The starting design is a 92-residue helical minibinder that rests its first two helices against an archaeal Trm112p-like protein. All structures here are computational predictions, and each outcome is computed from the modelled interface rather than measured.

Target: MMFRLMDLLACPICKSFPLKLLIFKKGESRKVGKPPKCEEYCGYDGKSVSELDRLHCDICAKVEIIDGMLICPSCGRWYPIEEEIPRMMPDEFREKDEELKFLKKHASAIPSEILMNGKPFHL

Starting design: DEEFKEIFKEILDLFEEAMTDKEIRQAFRVAYGLFYMAVYGFKDPDKREEAFEILKKIKSLARELIKGKIDTEEFLKEFEKAIFELEELLKQ

Folding the sequences together gives this model.
């Protein structure tokens, strides 16, 4: 997942935009060419584009997010990022045992509020 | 299975480049969950093959938008058609 995708993602349940990003593992991007321009939200700096005096798109475009988490600040739902892909499914398609395994694997990097009270599953 | 993951990543790469207009970004935000389910959610082989053909259409639409062969209005019309096809396929 590239930081650019944060400008394109909203909570599939409550439609809130932007989402909060947590990075657990990152690597070097293999993409070449001109870095993409964010229109509304800069996922790299975690701020609206309109709030930034300077963009770091050359640096941003070199990063691939391998594992992480997306958090909806409105409803408290979280969504795993695994193998470079955000898994943003409705609750009924999420398997509890796999989702709890993901929380346990990354527990030291996840805020207590999400670990203990996150939706649809928490520890 | 690898074939679906590969086309999905290719489509995401194209969307990161193509999705500059607000209307297109909003359409994608609404459609992402359905798009993800089309790639990873089907168990029926015939439905998976139909979903794969729709994904190829979406990939082609993104390429045409980047090349300037279609505009925002044309892209939205065809993208929304493709998303509707995926939605109907999931209901079967």
């Amino acid at each position: 997942m590239m930081f650019r995708l944060m400008d394109l993602l909203a909570c599939p349940i409550c439609k809130s935009f932007p989402l909060k990003l947590l990075i657990f593992k990152k690597g070097e991007s293999r993409k070449v060419g001109k870095p993409p321009k964010c229109e509304e939200y800069c996922g790299y700096d975690g701020k609206s584009v309109s709030e930034l005096d300077r963009l770091h798109c050359d640096i941003c475009a070199k990063v691939e997010i391998i594992d992480g988490m997306l958090i909806c600040p409105s409803c408290g739902r979280w969504y795993p990022i695994e193998e470079e892909i955000p898994r943003m499914m409705p609750d009924e398609f999420r398997e509890k045992d796999e989702e709890l395994k993901f929380l346990k694997k990354h527990a030291s990097a996840i805020p207590s509020e999400i670990l203990m009270n996150g939706k649809p599953f928490h520890l | 299975d690898e074939e679906f993951k590969e086309i999905f990543k290719e489509i995401l790469d194209l969307f990161e480049e193509a999705m500059t207009d607000k209307e297109i970004r909003q359409a994608f935000r609404v459609a992402y969950g359905l798009f993800y389910m089309a790639v990873y959610g089907f168990k029926d082989p015939d439905k998976r093959e139909e979903a794969f053909e729709i994904l190829k259409k979406i990939k082609s639409l993104a390429r045409e938008l980047i090349k300037g062969k279609i505009d925002t209005e044309e892209f939205l019309k065809e993208f929304e058609k493709a998303i509707f096809e995926l939605e109907e396929l999931l209901k079967q």

On binder helix 1, K9 forms a salt bridge with target E84, D13 and E16 pair with target K31, and F8 lies against target I85. On helix 2, R25 and R29 both pair with target E40. Binder F28, Y32, Y36 and M37 cover a largely nonpolar target surface that includes L5, L8, L9, I85, P86, M88, M89 and F93. Each round mutates the template, the best design so far, and is compared with it.

## Round 1: R25L+R29P

R25L+R29P comes out far behind in the prediction, with no reliable placement on the target. In the template, both arginines pair with target E40, and R29 also hydrogen-bonds to the backbone of target D7. Neither replacement is charged, and proline may also distort helix 2.

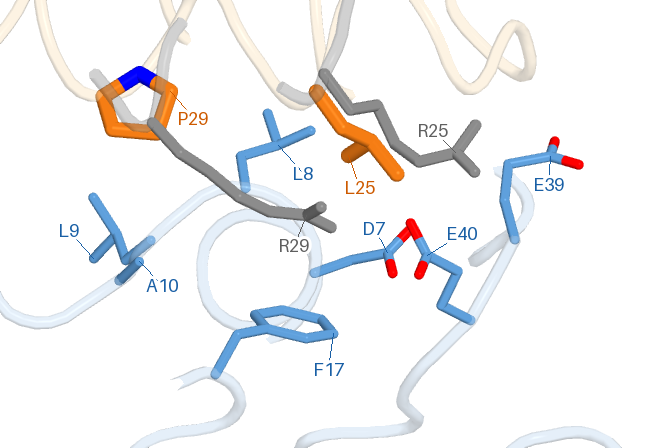
R25L+R29P laid onto the template's pose near target D7, L8 and E40, with old side chains gray, new ones orange and target residues blue. Each close-up shows one of several predicted models, with close polar atoms joined by dashes; the description keeps to bonds found in a majority of the models.

## Round 2: K9T+R25G

K9T+R25G falls far behind the template, and its pose is uncertain. The mutations remove the binder's salt-bridge partner for target E84 and one of those for target E40. Losing a charge from each contacting helix is a plausible cause, as is glycine's poor support for helices.

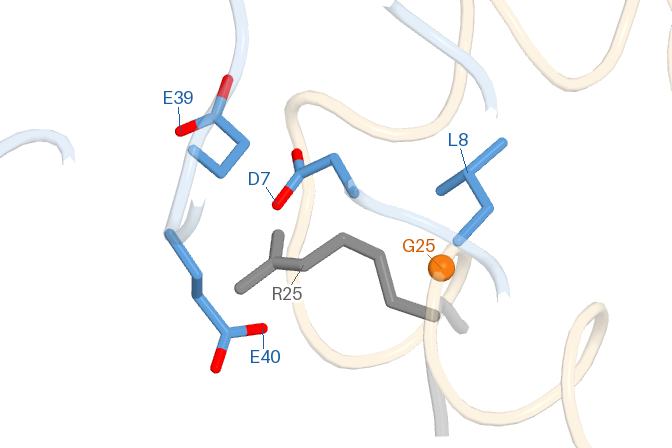
R25G laid onto the template's pose, with target D7, L8, E39 and E40.

## Round 3: L12H+Y40N

The prediction puts L12H+Y40N behind. Binder H12 grazes target R4 and L8, where leucine has no consistent contact, and N40 engages target I85 more than tyrosine does. The binder shifts, gaining contacts along helix 2 while F8 and K9 lose their hold on the target's E84–I85 patch, an apparently unfavorable trade.

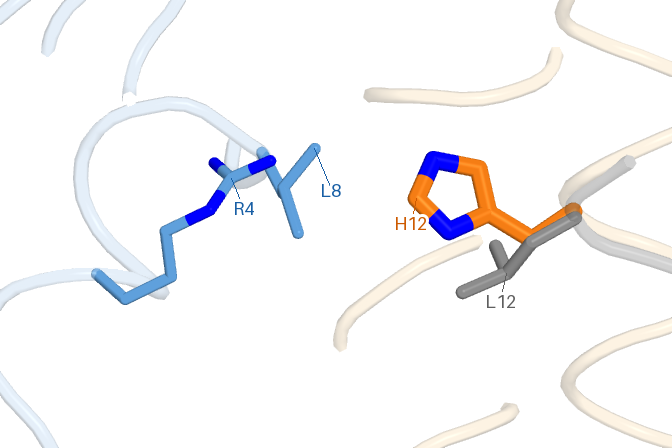
L12H beside target R4 and L8, with the old binder laid onto the new pose.

## Round 4: R25E+R29S

R25E+R29S comes out far behind, without a dependable pose. In the template's arrangement, binder E25 would face the like charges of target E39 and E40, and serine is probably too short to replace the reach of binder R29.

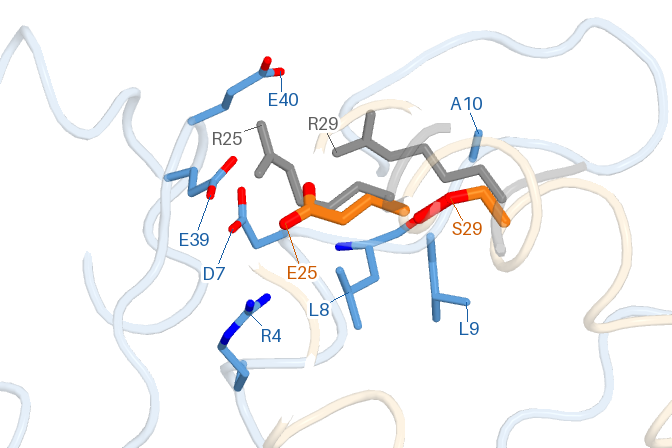
R25E+R29S with target D7, L8, E39 and E40.

## Round 5: L12K+G33A

With L12K+G33A, the design lands far behind and cannot be placed reliably. The old contacts explain little: binder L12 on helix 1 has no consistent partner, and G33 on helix 2 only brushes target M88.

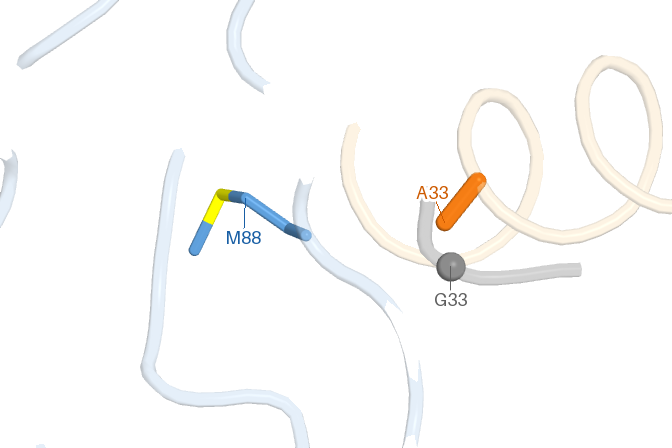
G33A laid onto the template's pose beside target M88.

## Round 6: E16K+E53R

E16K+E53R comes out behind in the prediction. Binder K16 keeps a backbone hydrogen bond to target R4 and reaches L8, but loses the glutamate's contact with M2 and salt bridge with K31. Binder M19 and F28 also lose contacts. Position 53 on helix 3 stays off the interface, so the charge reversal near target K31 is the likelier cause.

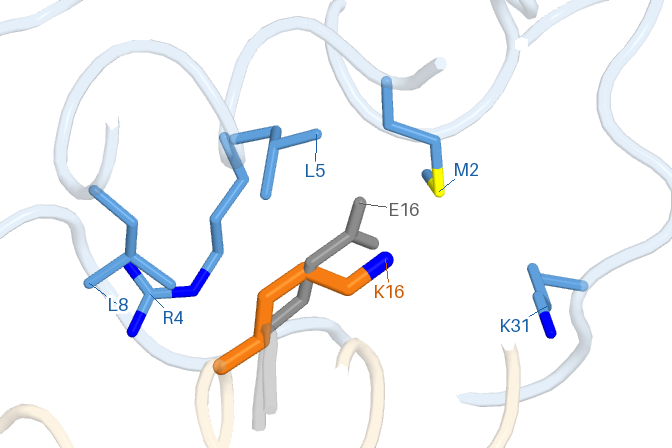
E16K with target M2, R4, L8 and K31.

## Round 7: E16D+R25Y

E16D+R25Y trails far behind, with an unresolved pose. Aspartate keeps the charge that suits target K31 but has less reach, while tyrosine cannot form a salt bridge with target E40. Either change could contribute.

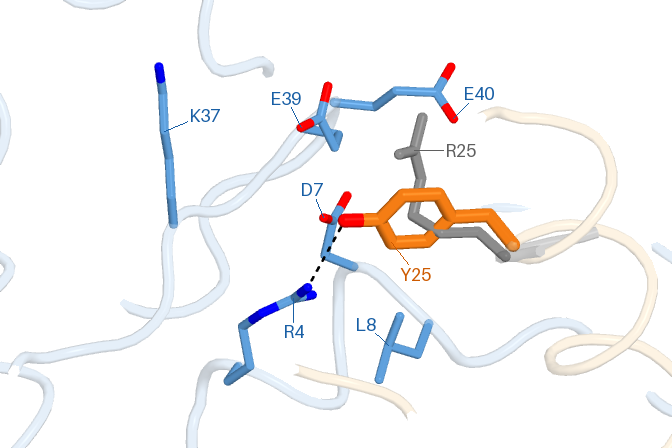
R25Y with target L8, K37, E39 and E40.

## Round 8: G33V+M37F

G33V+M37F ends up behind the template. On helix 2, V33 meets target P12 and P90, whereas glycine only skims M88, and F37 retains methionine's partners, target M89 and F93. The added bulk brings no predicted benefit, and the contacts do not show why.

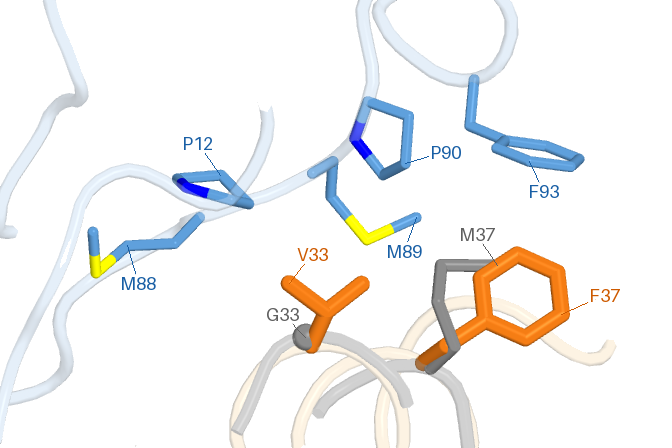
G33V+M37F with target P12, M88, M89, P90 and F93.

## Round 9: K5H+T20K

K5H+T20K comes out about level and is not carried forward. Binder H5 gains contact with target I85, while loop residue K20 engages target E39 less than threonine does. Binder E16 and M19 exchange backbone hydrogen bonds to target R4 for a salt bridge and packing, respectively, so gains and losses may cancel.

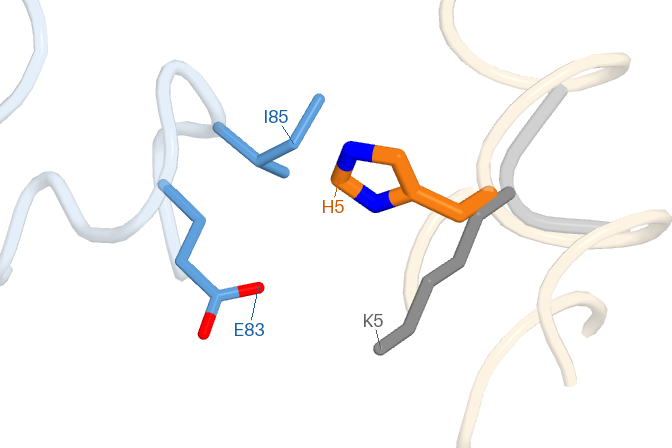
K5H with target E83 and I85.

## Round 10: R29V+M37I

The prediction places R29V+M37I far behind and offers no trustworthy pose. Valine cannot reproduce the polar bonds of binder R29 to target D7 and E40, and isoleucine reshapes the side chain facing target M89 and F93. Both are also beta-branched, which may suit helix 2 less well.

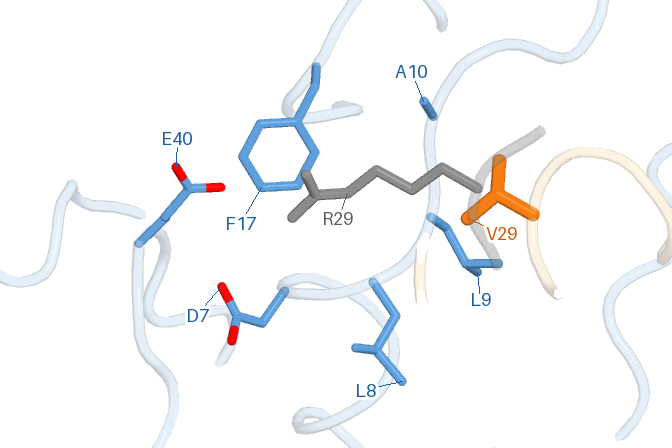
R29V with target D7, L8, L9, A10, F17 and E40.

## Round 11: F52K+A62V

F52K+A62V comes out ahead in the prediction and becomes the template. Both positions lie on helix 3, without consistent target contact before or after. Elsewhere, binder M37 gains target P90, and M19 loses its backbone hydrogen bond to target R4. The benefit may arise indirectly from how the helices settle together, but the contacts do not establish this.

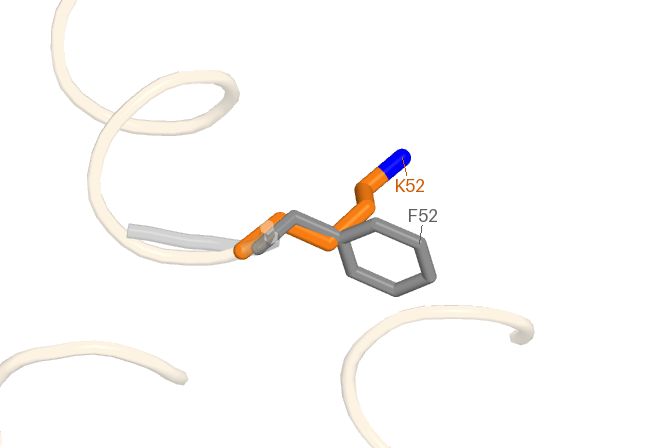
F52K, with no target residue close enough to be drawn.

## Round 12: E17Y+R25W

E17Y+R25W falls far behind the new template, and its placement is uncertain. Binder E17 has no regular target partner to lose, whereas R25 lies against target L8 and E39 and pairs with E40. Tryptophan supplies bulk without that charge, a possible reason for the decline.

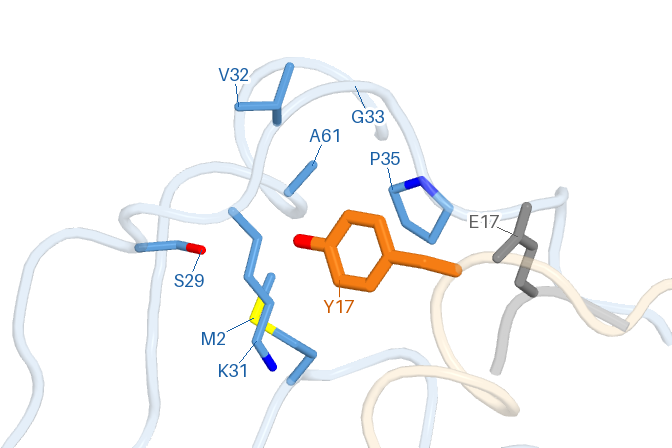
E17Y with target M2, K31, V32 and P35.

## Round 13: L12R+F28M

L12R+F28M comes out far behind. Binder R12 trades leucine's light contact with target I85 for a salt bridge and hydrogen bond to E84. However, M28 only grazes target L8, where phenylalanine covers both L5 and L8, and binder E16 and Y32 lose hydrogen bonds. New charge pairs, including ones from binder K5 and R29, seem unable to offset these losses.

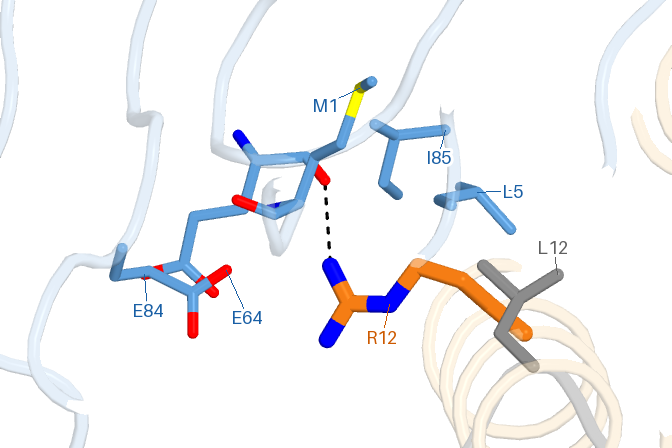
L12R with target M1, L5, E84 and I85.

## Round 14: F15I+R29N

F15I+R29N finishes far behind in the prediction. Binder N29 hydrogen-bonds to the backbone of target L8, L9 and A10, but gives up arginine's bonds to D7 and E40 and its contact with F17. Position 15 remains marginal to the interface, while binder F28 loses target L5. Extra hydrogen bonds appear a poor substitute for arginine's length and charge, though F15I may share the blame.

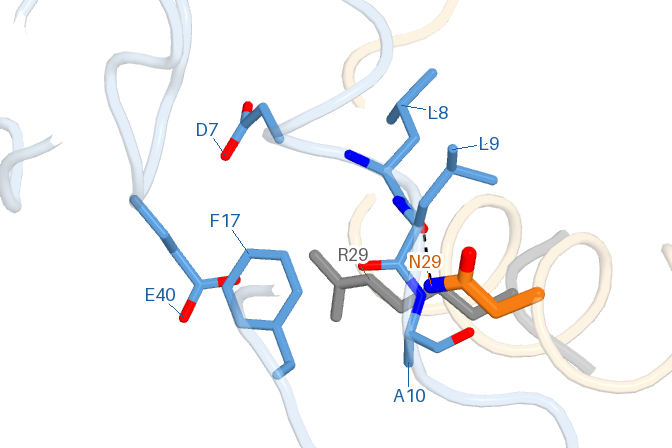
R29N with target D7, L8, L9, A10, F17 and E40.

## Round 15: F15I+E17W

F15I+E17W leaves the design far behind, with no dependable pose. Binder F15 only skims target R4 and L8, and E17 has no consistent partner, so direct contacts explain little. Both variants containing F15I fare badly, hinting that the ring supports the binder's own fold.

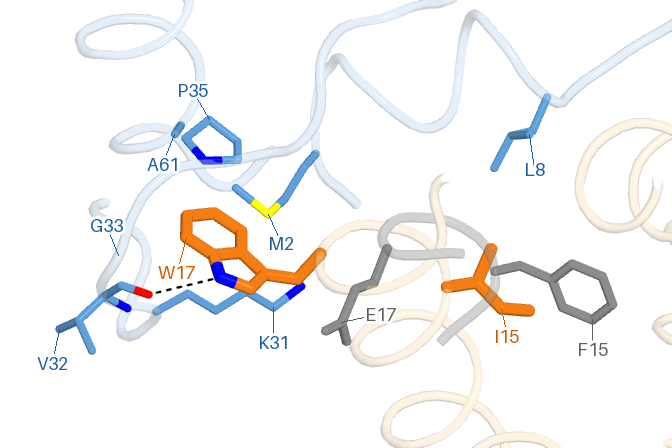
F15I+E17W with target M2, L8, K31 and P35.

## Round 16: E16K+R25M

E16K+R25M comes out behind, and the binder adopts a different pose. Neither new side chain keeps a regular target contact. Their predecessors pair with target K31 and E40, which suggests that these salt bridges help set the binder's orientation.

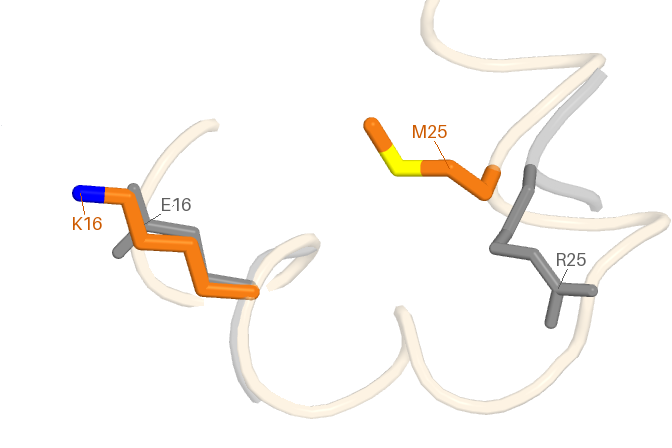
E16K+R25M with the old binder laid onto the new pose and no target residue close enough to be drawn.

## Round 17: E16Y+Y32W

The prediction puts E16Y+Y32W far behind. Binder Y16 lies against target R4 and L5 but lacks the salt bridge to K31 and the backbone hydrogen bond to R4. Binder W32 still covers target L9, P86 and M88 but loses tyrosine's hydrogen bond to the P86 backbone. Nonpolar contacts gained elsewhere apparently fail to replace these polar bonds.

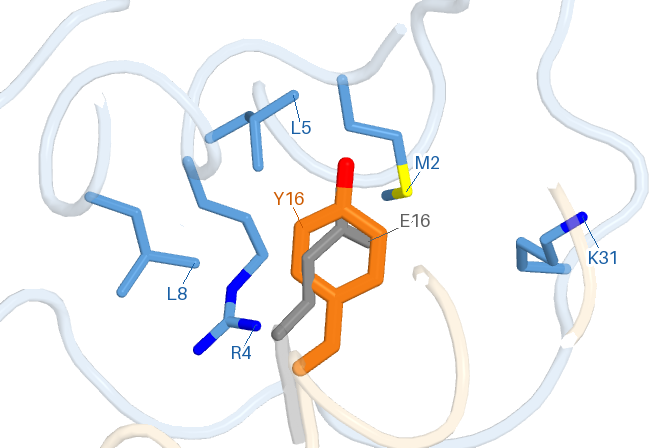
E16Y with target M2, R4, L5, L8 and K31.

## Round 18: L12F+R25K

L12F+R25K lands far behind and cannot be positioned with confidence. Lysine preserves the charge facing target E40 but lacks arginine's broad hydrogen-bonding group, while phenylalanine enlarges a side chain that just reaches target I85. Charge alone may be insufficient at position 25, or position 12 may lack room.

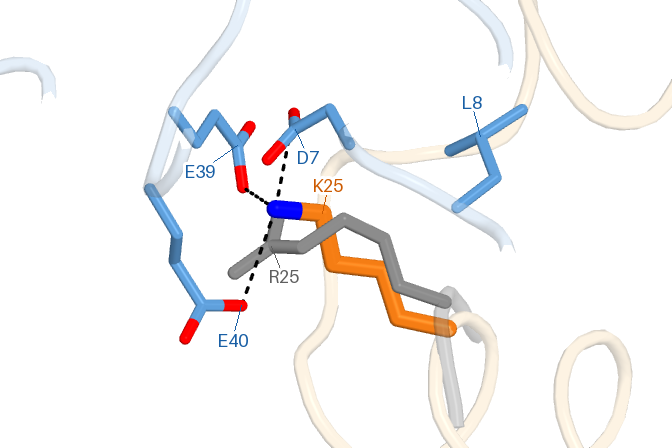
R25K with target D7, L8, E39 and E40.

## Round 19: G41L+R63F

G41L+R63F comes out ahead in the prediction and is kept. Neither position 41 on helix 2 nor position 63 on helix 3 has a consistent target contact, before or after. Binder K5 gains a salt bridge with target E83 and contact with I85, although binder E2 also nears the like charge of E83. Replacing a helical glycine may steady the binder, but the two mutations are not tested separately.

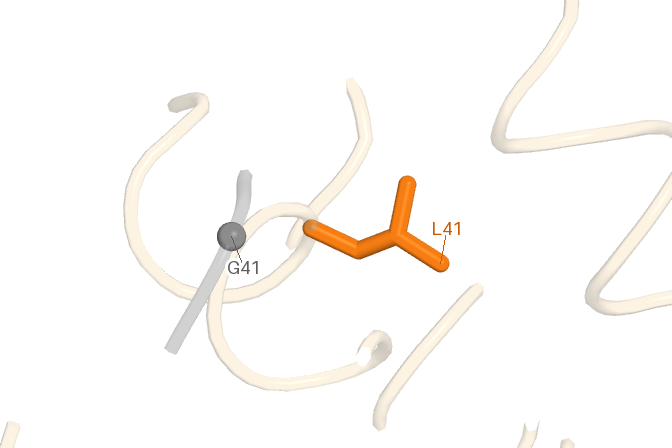
G41L with the old binder laid onto the new pose and no target residue close enough to be drawn.

## The resulting design

The best design carries F52K+A62V from round 11 and G41L+R63F from round 19. It comes out far ahead of the starting design, and its interface is predicted with confidence.

Final design: DEEFKEIFKEILDLFEEAMTDKEIRQAFRVAYGLFYMAVYLFKDPDKREEAKEILKKIKSLVFELIKGKIDTEEFLKEFEKAIFELEELLKQ

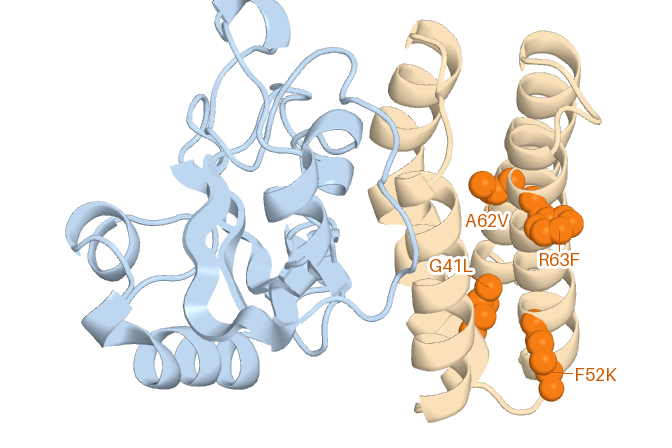
The whole final complex, with the target pale blue, the binder pale orange and the side chains changed by G41L+F52K+A62V+R63F as orange spheres.

## What the target wants from a binder

The predictions favor a nonpolar contact surface flanked by matched charges. On binder helix 2, they favor arginine at 25 and 29, both paired with target E40, with R29 also bonding to the backbone of target D7. Every variant that replaces either arginine falls behind, although mutations always come in pairs, so individual roles are inferred. The preferred nonpolar surface has binder F28 over target L5 and L8, Y32 hydrogen-bonded to the backbone of target P86, and Y36, M37 and Y40 around target M89.

On helix 1, the best model keeps D13 and E16 opposite target K31, K5 and K9 opposite target E83 and E84, and F8 against target I85. Leucine at 12, which finally rests on target L5, and phenylalanine at 15 also appear worth preserving.

The predictions argue against removing or reversing the paired charges at 9, 16, 25 and 29, enlarging 33 and 37 together, or trading the fit of F28 and Y32 for new contacts elsewhere. They favor leaving the contacting side chains intact and adjusting the binder away from the interface, where both gains arise.